# Mutating a minibinder against single-stranded DNA-binding protein

The target is single-stranded DNA-binding protein from Asticcacaulis.

Target sequence: MSTASFTTLIANVGRIDPTKTFGDDRQLATFSVAVSRRFKAKGETVEETDWYTVKTNLPHLINMIENHIKKGDQIIISGAQSHKTFDRQNGEKGMAVEIFAHAIQFNISKKPDAKDGANEAGQQQTHDLDDEIPF

Starting binder sequence: QEYSEDDEELEDYLRRLQEAIEAFLAEFLQYLLEKGVSSGIFTHNITVDDNGNITFEFSSSLDGDTSLREAMREFRRRFRRFIREVLRENQ

Computed backbone of the complex, before any changes:
């Protein structure tokens, strides 16, 4: 019996690192994303931001990261999740959550200048009378 | 009879299944973005037991959001239907 776990995030892009190239032509792209949460603590609303490190070796995603993704963009990221611990400079322990991504999408509703004019009618492909949700 | 040929076919099937699930989920997440959702975490687990049976689990950080309750319930219903159809095609 085996279990594979996959995580999809709605998140905002933070720091984008330069793509690493190894001696055998393998590449690794890395960037950070933020997911915000609100909760109550001691009767007050607290906002916490969780940071994820996104990594990928897929050429089409590397191209997207290098040429299209910018800090502040809102994106959808899918990939395998893992947890890493590390030592901070002040000696404290930290934890990083890593996503090895195999899919990234932009927020389509925030790209009004997208060249999808041939696909503008695509939003009309399934206007089901019984279904208000587009999926 | 327990050669890697069957393992390679299963791995290829699971990869295609994962891609289909992510595409299905991504459509729902675009809908959530249109509704003003700014962030969220969504996890799905694919489990293959010793008999080759495949099961799925789905969870979301938004499960407790009352304003999204009906949308999440409808998504889970459609996701379950989608999964049944995809698994049926494997036979």
């Amino acid at each position: 019996m085996s279990t594979a776990s996959f995580t999809t995030l709605i998140a905002n892009v933070g720091r984008i690192d330069p793509t690493k190239t190894f001696g055998d032509d393998r590449q690794l792209a890395t960037f950070s994303v933020a997911v915000s949460r609100r909760f109550k603590a001691k009767g007050e609303t607290v906002e916490e931001t969780d940071w994820y490190t996104v990594k990928t070796n897929l050429p089409h995603l590397i191209n997207m990261i290098e040429n299209h993704i910018k800090k502040g963009d809102q994106i959808i990221i899918s990939g395998a999740q893992s947890h890493k611990t590390f030592d901070r400079q002040n000696g404290e322990k930290g934890m990083a959550v890593e996503i090895f991504a195999h899919a990234i999408q932009f927020n389509i509703s925030k790209k009004p200048d997208a060249k999808d004019g041939a696909n503008e009618a695509g939003q009309q492909q399934t206007h089901d009378l019984d279904d208000e949700i587009p999926f | 009879q327990e050669y890697s040929e069957d393992d390679e076919e299963l791995e290829d099937y699971l990869r295609r299944l994962q891609e289909a699930i992510e595409a299905f989920l991504a459509e729902f997440l675009q809908y959530l973005l249109e509704k003003g959702v700014s962030s969220g975490i969504f996890t799905h687990n694919i489990t293959v037991d010793d008999n080759g049976n495949i099961t799925f689990e789905f969870s979301s950080s938004l499960d407790g959001d009352t304003s999204l309750r009906e949308a999440m319930r409808e998504f889970r219903r459609r996701f379950r239907r989608f999964i049944r159809e995809v698994l049926r095609e494997n036979q």

Every structure and binding outcome here is a prediction, with no experimental measurement behind it.

## Round 1: S39G

Binder S39, in a loop, rests against target V35 and hydrogen-bonds to the backbone of target S36. Does S39G send predicted binding up, down, or leave it flat?

Up, and S39G joins the running best. G39 only grazes target I10, V35 and S36, so contacts do not explain the gain. Glycine's flexibility may ease the turn into the binder's first strand.

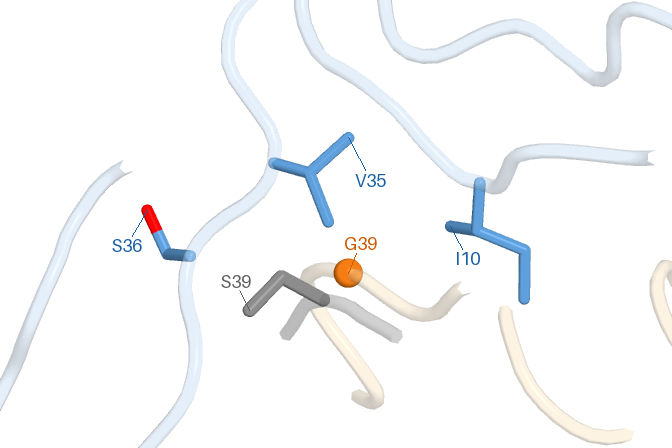
S39G beside target I10, V35 and S36, with the old side chain gray, the new one orange and target residues blue. In every panel, a dashed line is a polar contact in that particular model; the discussion ignores those that don't recur across predictions.

## Round 2: Q18L

Q18, in the binder's first helix, lies against target F6 and hydrogen-bonds to target H102. Is complex formation predicted to be favoured or disfavoured by Q18L?

Disfavoured, so Q18 stays. Leucine keeps the F6 contact but cannot bond to H102, and binder Q30 loses its bond to target Q105. This spot may prefer a polar tip.

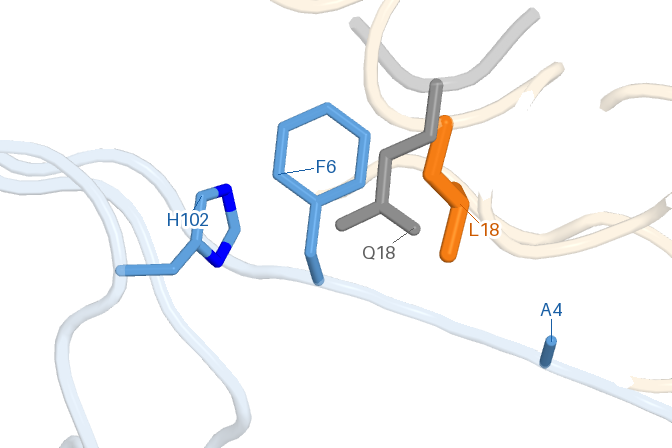
Q18L with target A4, F6 and H102.

## Round 3: E27Q

Binder E27, in the first helix, just brushes target P134. Would dropping E27Q mean missing a better predicted binder?

No, it is expected to bind about the same, and it is set aside. The neutral Q27 settles against target F135, a contact that apparently adds little.

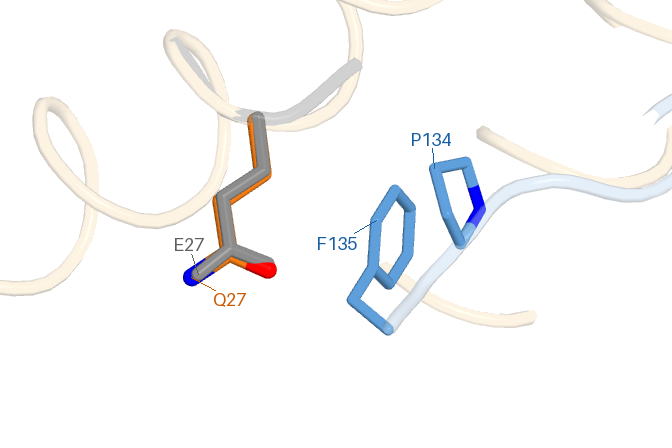
E27Q with target P134 and F135.

## Round 4: L33Q

Binder L33, late in the first helix, nestles among target I10, Q74, I76 and N107. Is the L33Q variant predicted to bind worse than the running best?

Yes, worse, and L33 remains. Q33 still meets I10, Q74 and I76 and adds a hydrogen bond to Q74, but leaves N107. Binder Q30 also loses target I76 and its bond to the target F106 backbone. One new bond probably cannot repay placing an amide beside two isoleucines.

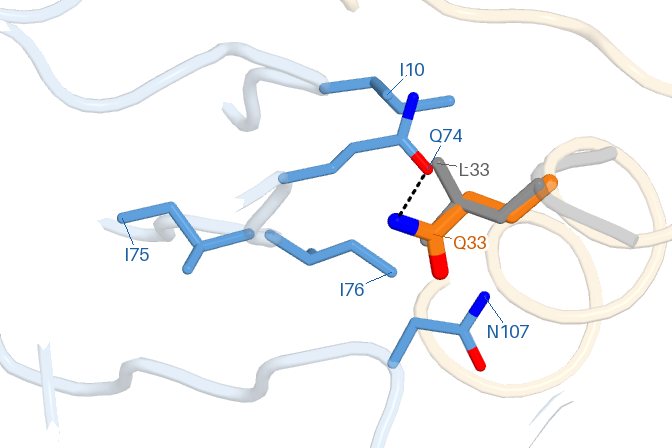
L33Q with target I10, Q74, I76 and N107.

## Round 5: I46D

I46, in the binder's first strand, pairs backbone to backbone with target A4. Does the modelled I46D variant hold onto the target as well as before?

No, it holds on far less well and is discarded. D46 keeps the pairing, but binder L25 loses target T8, while new hydrogen bonds appear at target T7, R37 and R38. A likely cost is putting a charge near the ring of target F6, which I46 touches in the starting design.

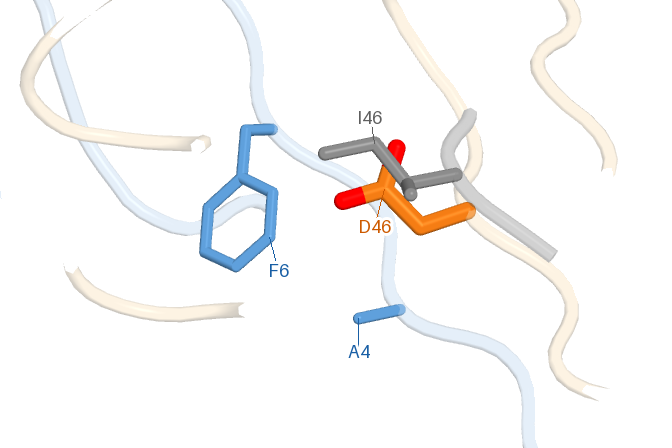
I46D with target A4 and F6, the old binder overlaid on the new pose.

## Round 6: L32N

Binder L32, in the first helix, leans on target I10. Briefly, what is L32N predicted to do to binding?

It impairs it greatly, so L32 is retained. N32 makes no lasting target contact, and its binder neighbours Q30, Y31 and L33 lose their holds on target Q105, I133 and I76, respectively. The hydrophobic leucine probably helps seat this whole stretch of helix.

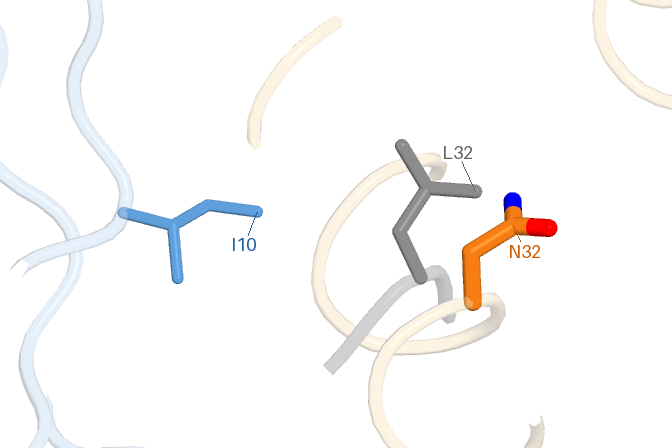
L32N with target I10.

## Round 7: Q30I/T47N

Binder Q30, in the first helix, touches target I76 and hydrogen-bonds to target Q105 and the F106 backbone. Binder T47, in the first strand, touches target M1 and bonds to target T3. Is predicted binding up, down, or flat with Q30I/T47N?

Down, and neither mutation is kept. The pose shifts, I30 only skims target Q105 and I108, and N47 holds T3 but leaves M1. Losing the glutamine's hydrogen bonds is a plausible cause, though the two mutations' effects cannot be separated.

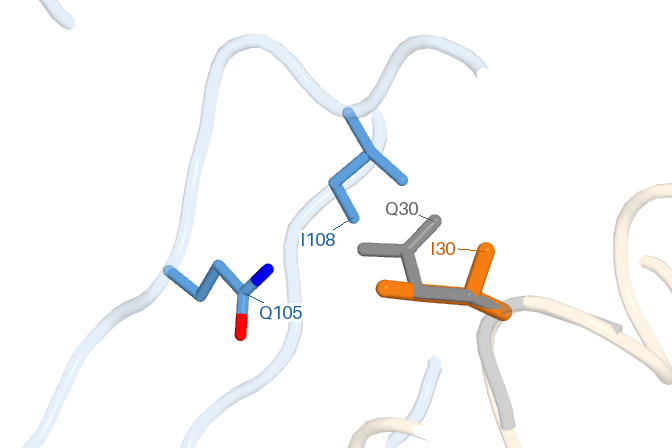
Q30I with target Q105 and I108, the old binder overlaid on the new pose.

## Round 8: T43I

Binder T43, in the first strand, lightly touches target S5, F6 and T7. Does T43I favour or disfavour the computed complex?

It strongly disfavours it and is rejected. No reliable pose emerges, so there are no new contacts to read. Removing a hydroxyl beside the target's polar S5 and T7 may be to blame.

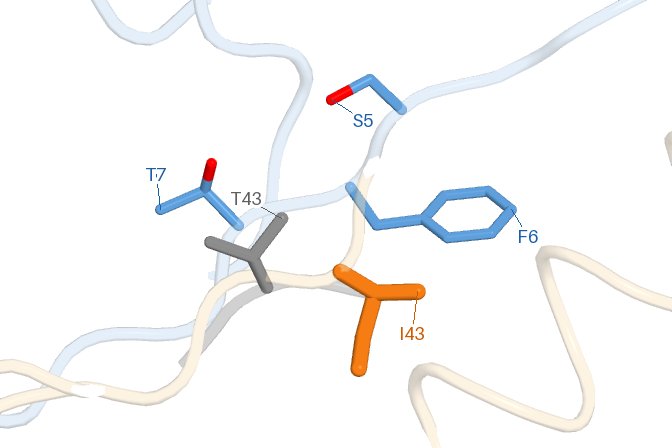
T43I with target S5, F6 and T7.

## Round 9: E34R/E85R

Binder E34, in the first helix, grazes target S109, while E85, in the binder's second helix, has no stable target contact. Would leaving out E34R/E85R mean missing a better predicted binder?

Yes, it is predicted to bind better, and both mutations enter the running best. R34 only brushes target S109 and D130, and R85 finds no partner. Elsewhere, binder S61 gains target R37 and binder E74 gains target I133. Added positive charge may suit the target's acidic tail, but neither mutation can be credited alone.

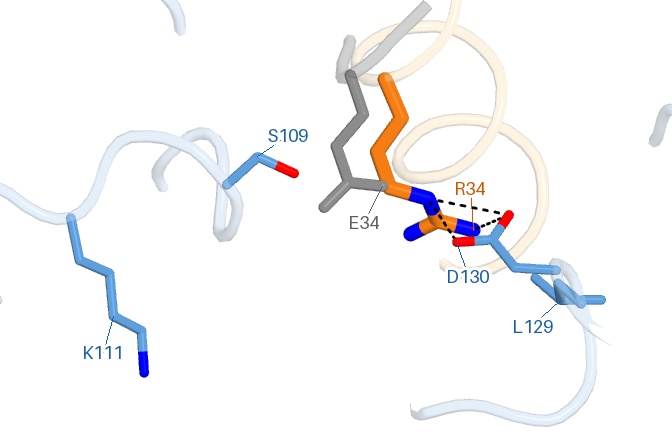
E34R with target S109, K111, L129 and D130.

## Round 10: R78L

Binder R78, in the second helix, lies against target I133 and F135. Is R78L expected to bind worse than the running best?

No, they are comparable, and R78 stays. L78 keeps F135, although both it and binder E74 let go of I133. Nonpolar contact with F135 may matter more here than charge.

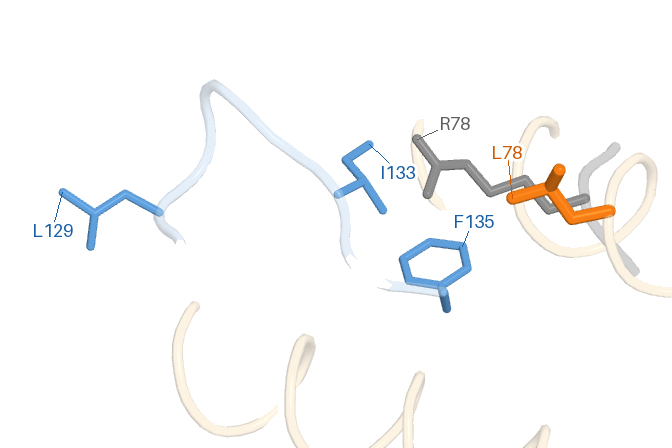
R78L with target L129, I133 and F135.

## Round 11: S38Y

Binder S38, in a loop, makes glancing contact with target I10, N12, S36 and Q74. Is the S38Y variant predicted to hold on as well as before?

Yes, just as well, though it is not adopted. Y38 rests on target S36 and E47 and hydrogen-bonds to the latter. Binder L33 loses target I10 and binder F75 loses target F135, which may cancel the gain.

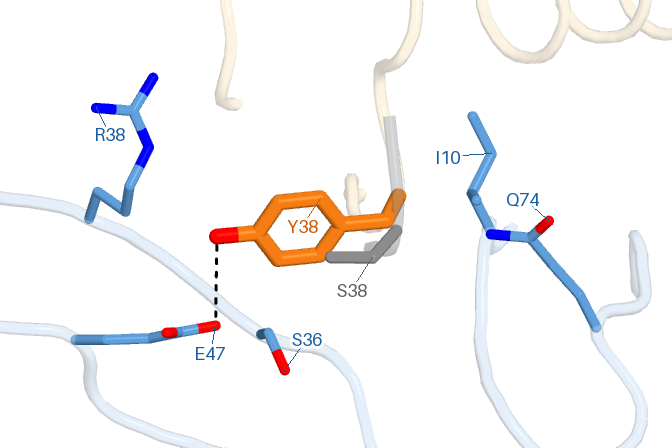
S38Y with target I10, S36, R38, E47 and Q74.

## Round 12: T43H

Binder T43 still only skims S5, F6 and T7 on the target's strand. In brief, how does T43H affect predicted binding?

It improves it, and T43H joins the running best. H43 presses against T7 and hydrogen-bonds to it, although binder L29 and N45 lose packing with target T8 and S5. Given the isoleucine result, this position seems to want a hydrogen-bonding side chain, and histidine reaches further than threonine.

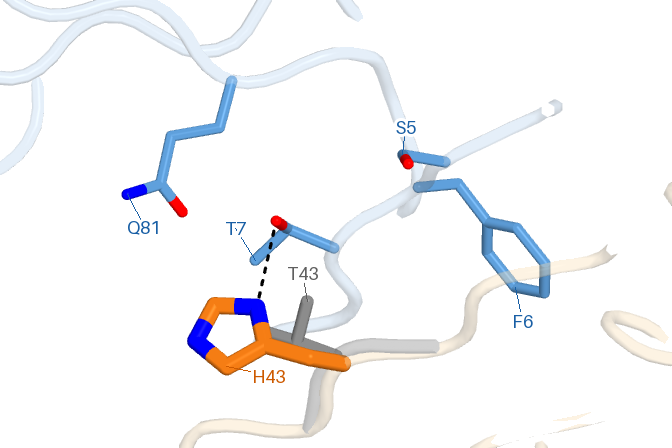
T43H with target S5, F6, T7 and Q81.

## Round 13: R34M/K35R

At the end of the binder's first helix, R34 now rests on target S109, and binder K35 has no persistent target contact. Up, down, or flat: where does R34M/K35R take predicted binding?

Flat, so the running best is unchanged. M34 brushes target S109 and D130, and R35 stays unengaged. A positive charge at position 34 itself therefore seems dispensable.

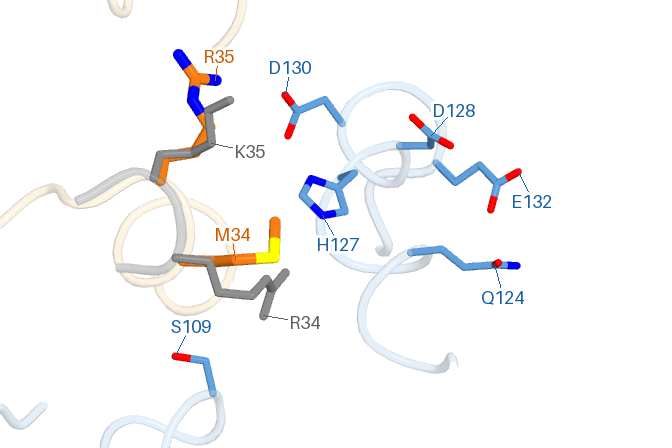
R34M/K35R with target S109, Q124, H127, D128, D130 and E132.

## Round 14: Q18H

In the running best, binder Q18 touches target F6 from the first helix, now without its bond to target H102. Is modelled complex formation favoured or disfavoured by Q18H?

Neither, and Q18 remains. H18 meets both residues and hydrogen-bonds to H102, but binder I21 and E22 lose F6, possibly an even trade.

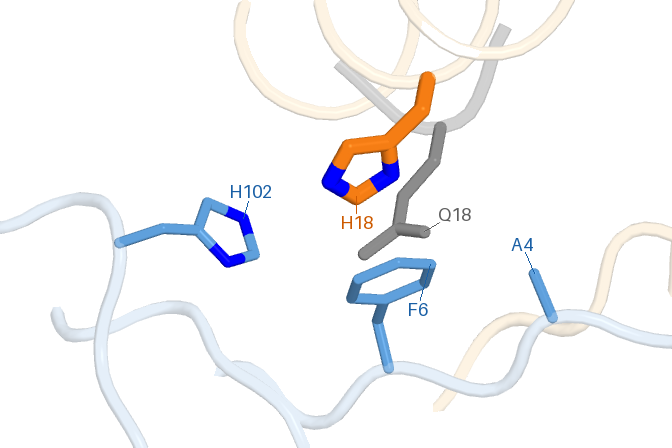
Q18H with target A4, F6 and H102.

## Round 15: L14I/E27G

In the binder's first helix, L14 grazes target S2, and E27 grazes target P134 and F135. Would passing over L14I/E27G forfeit a better predicted binder?

No, computed binding is about the same, and the pair is left out. I14 brushes target A4, while G27 makes no lasting contact. Both positions appear peripheral, in line with the E27Q result.

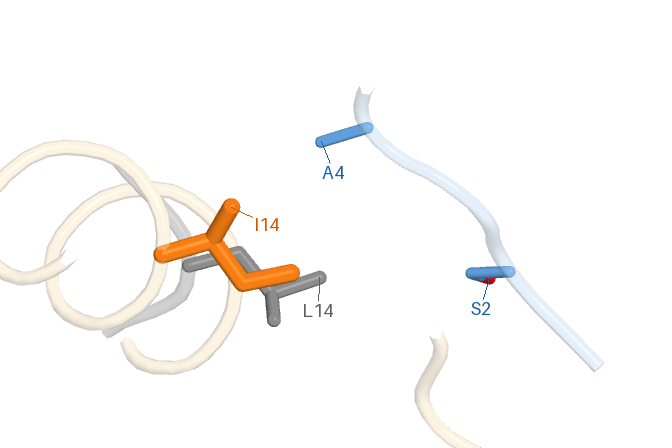
L14I with target S2 and A4.

## Round 16: Q18R/S67D

Binder Q18 sits against target F6, while S67, in the binder's second helix, has no regular target partner. Is Q18R/S67D predicted to bind worse than the running best?

No, they are comparable, and neither mutation is carried forward. D67 stays unengaged. Like histidine, R18 touches target F6 and H102 and bonds to H102, while binder I21 and E22 lose F6. Position 18 seems to accept various polar side chains more readily than leucine.

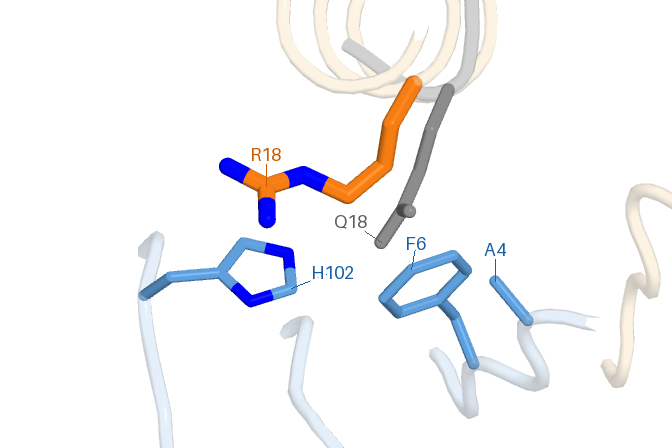
Q18R with target A4, F6 and H102.

## The overall best: E34R/S39G/T43H/E85R

This design is predicted to bind far better than the start, and its interface is modelled with confidence.

Final binder sequence: QEYSEDDEELEDYLRRLQEAIEAFLAEFLQYLLRKGVSGGIFHHNITVDDNGNITFEFSSSLDGDTSLREAMREFRRRFRRFIRRVLRENQ

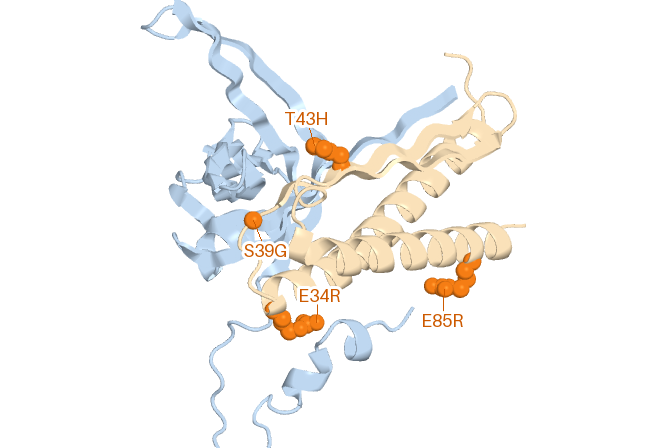
The whole final complex, with the target pale blue, the binder pale orange and the side chains changed from the start as orange spheres.

## What this target wants from a binder

The predictions favour a binder strand paired with the target's first strand, with binder G40, F42, H44, I46 and V48 bonding through their backbones to target I10, T8, F6, A4 and S2. They prefer glycine to serine at binder position 39, just before the strand, and a hydrogen-bonding histidine at 43, facing target T7.

On the binder's first helix, they favour leucines at 32 and 33, near target I10 and I76, and a polar residue at 18, near target F6 and H102. Binder Q30, which bonds to target Q105 and the nearby backbone, is probably worth preserving. Arginines at binder positions 34 and 85 are favoured as a pair over glutamates, and either arginine or leucine at 78 can cover target F135.

The changes to avoid most, by these predictions, are aspartate at binder position 46, asparagine at 32 and isoleucine at 43, followed by glutamine at 33, leucine at 18 and the Q30I/T47N pair. Extra contacts from positions 18, 27 or 38 bring no predicted gain, so a new contact is best judged alongside whatever the rest of the interface gives up.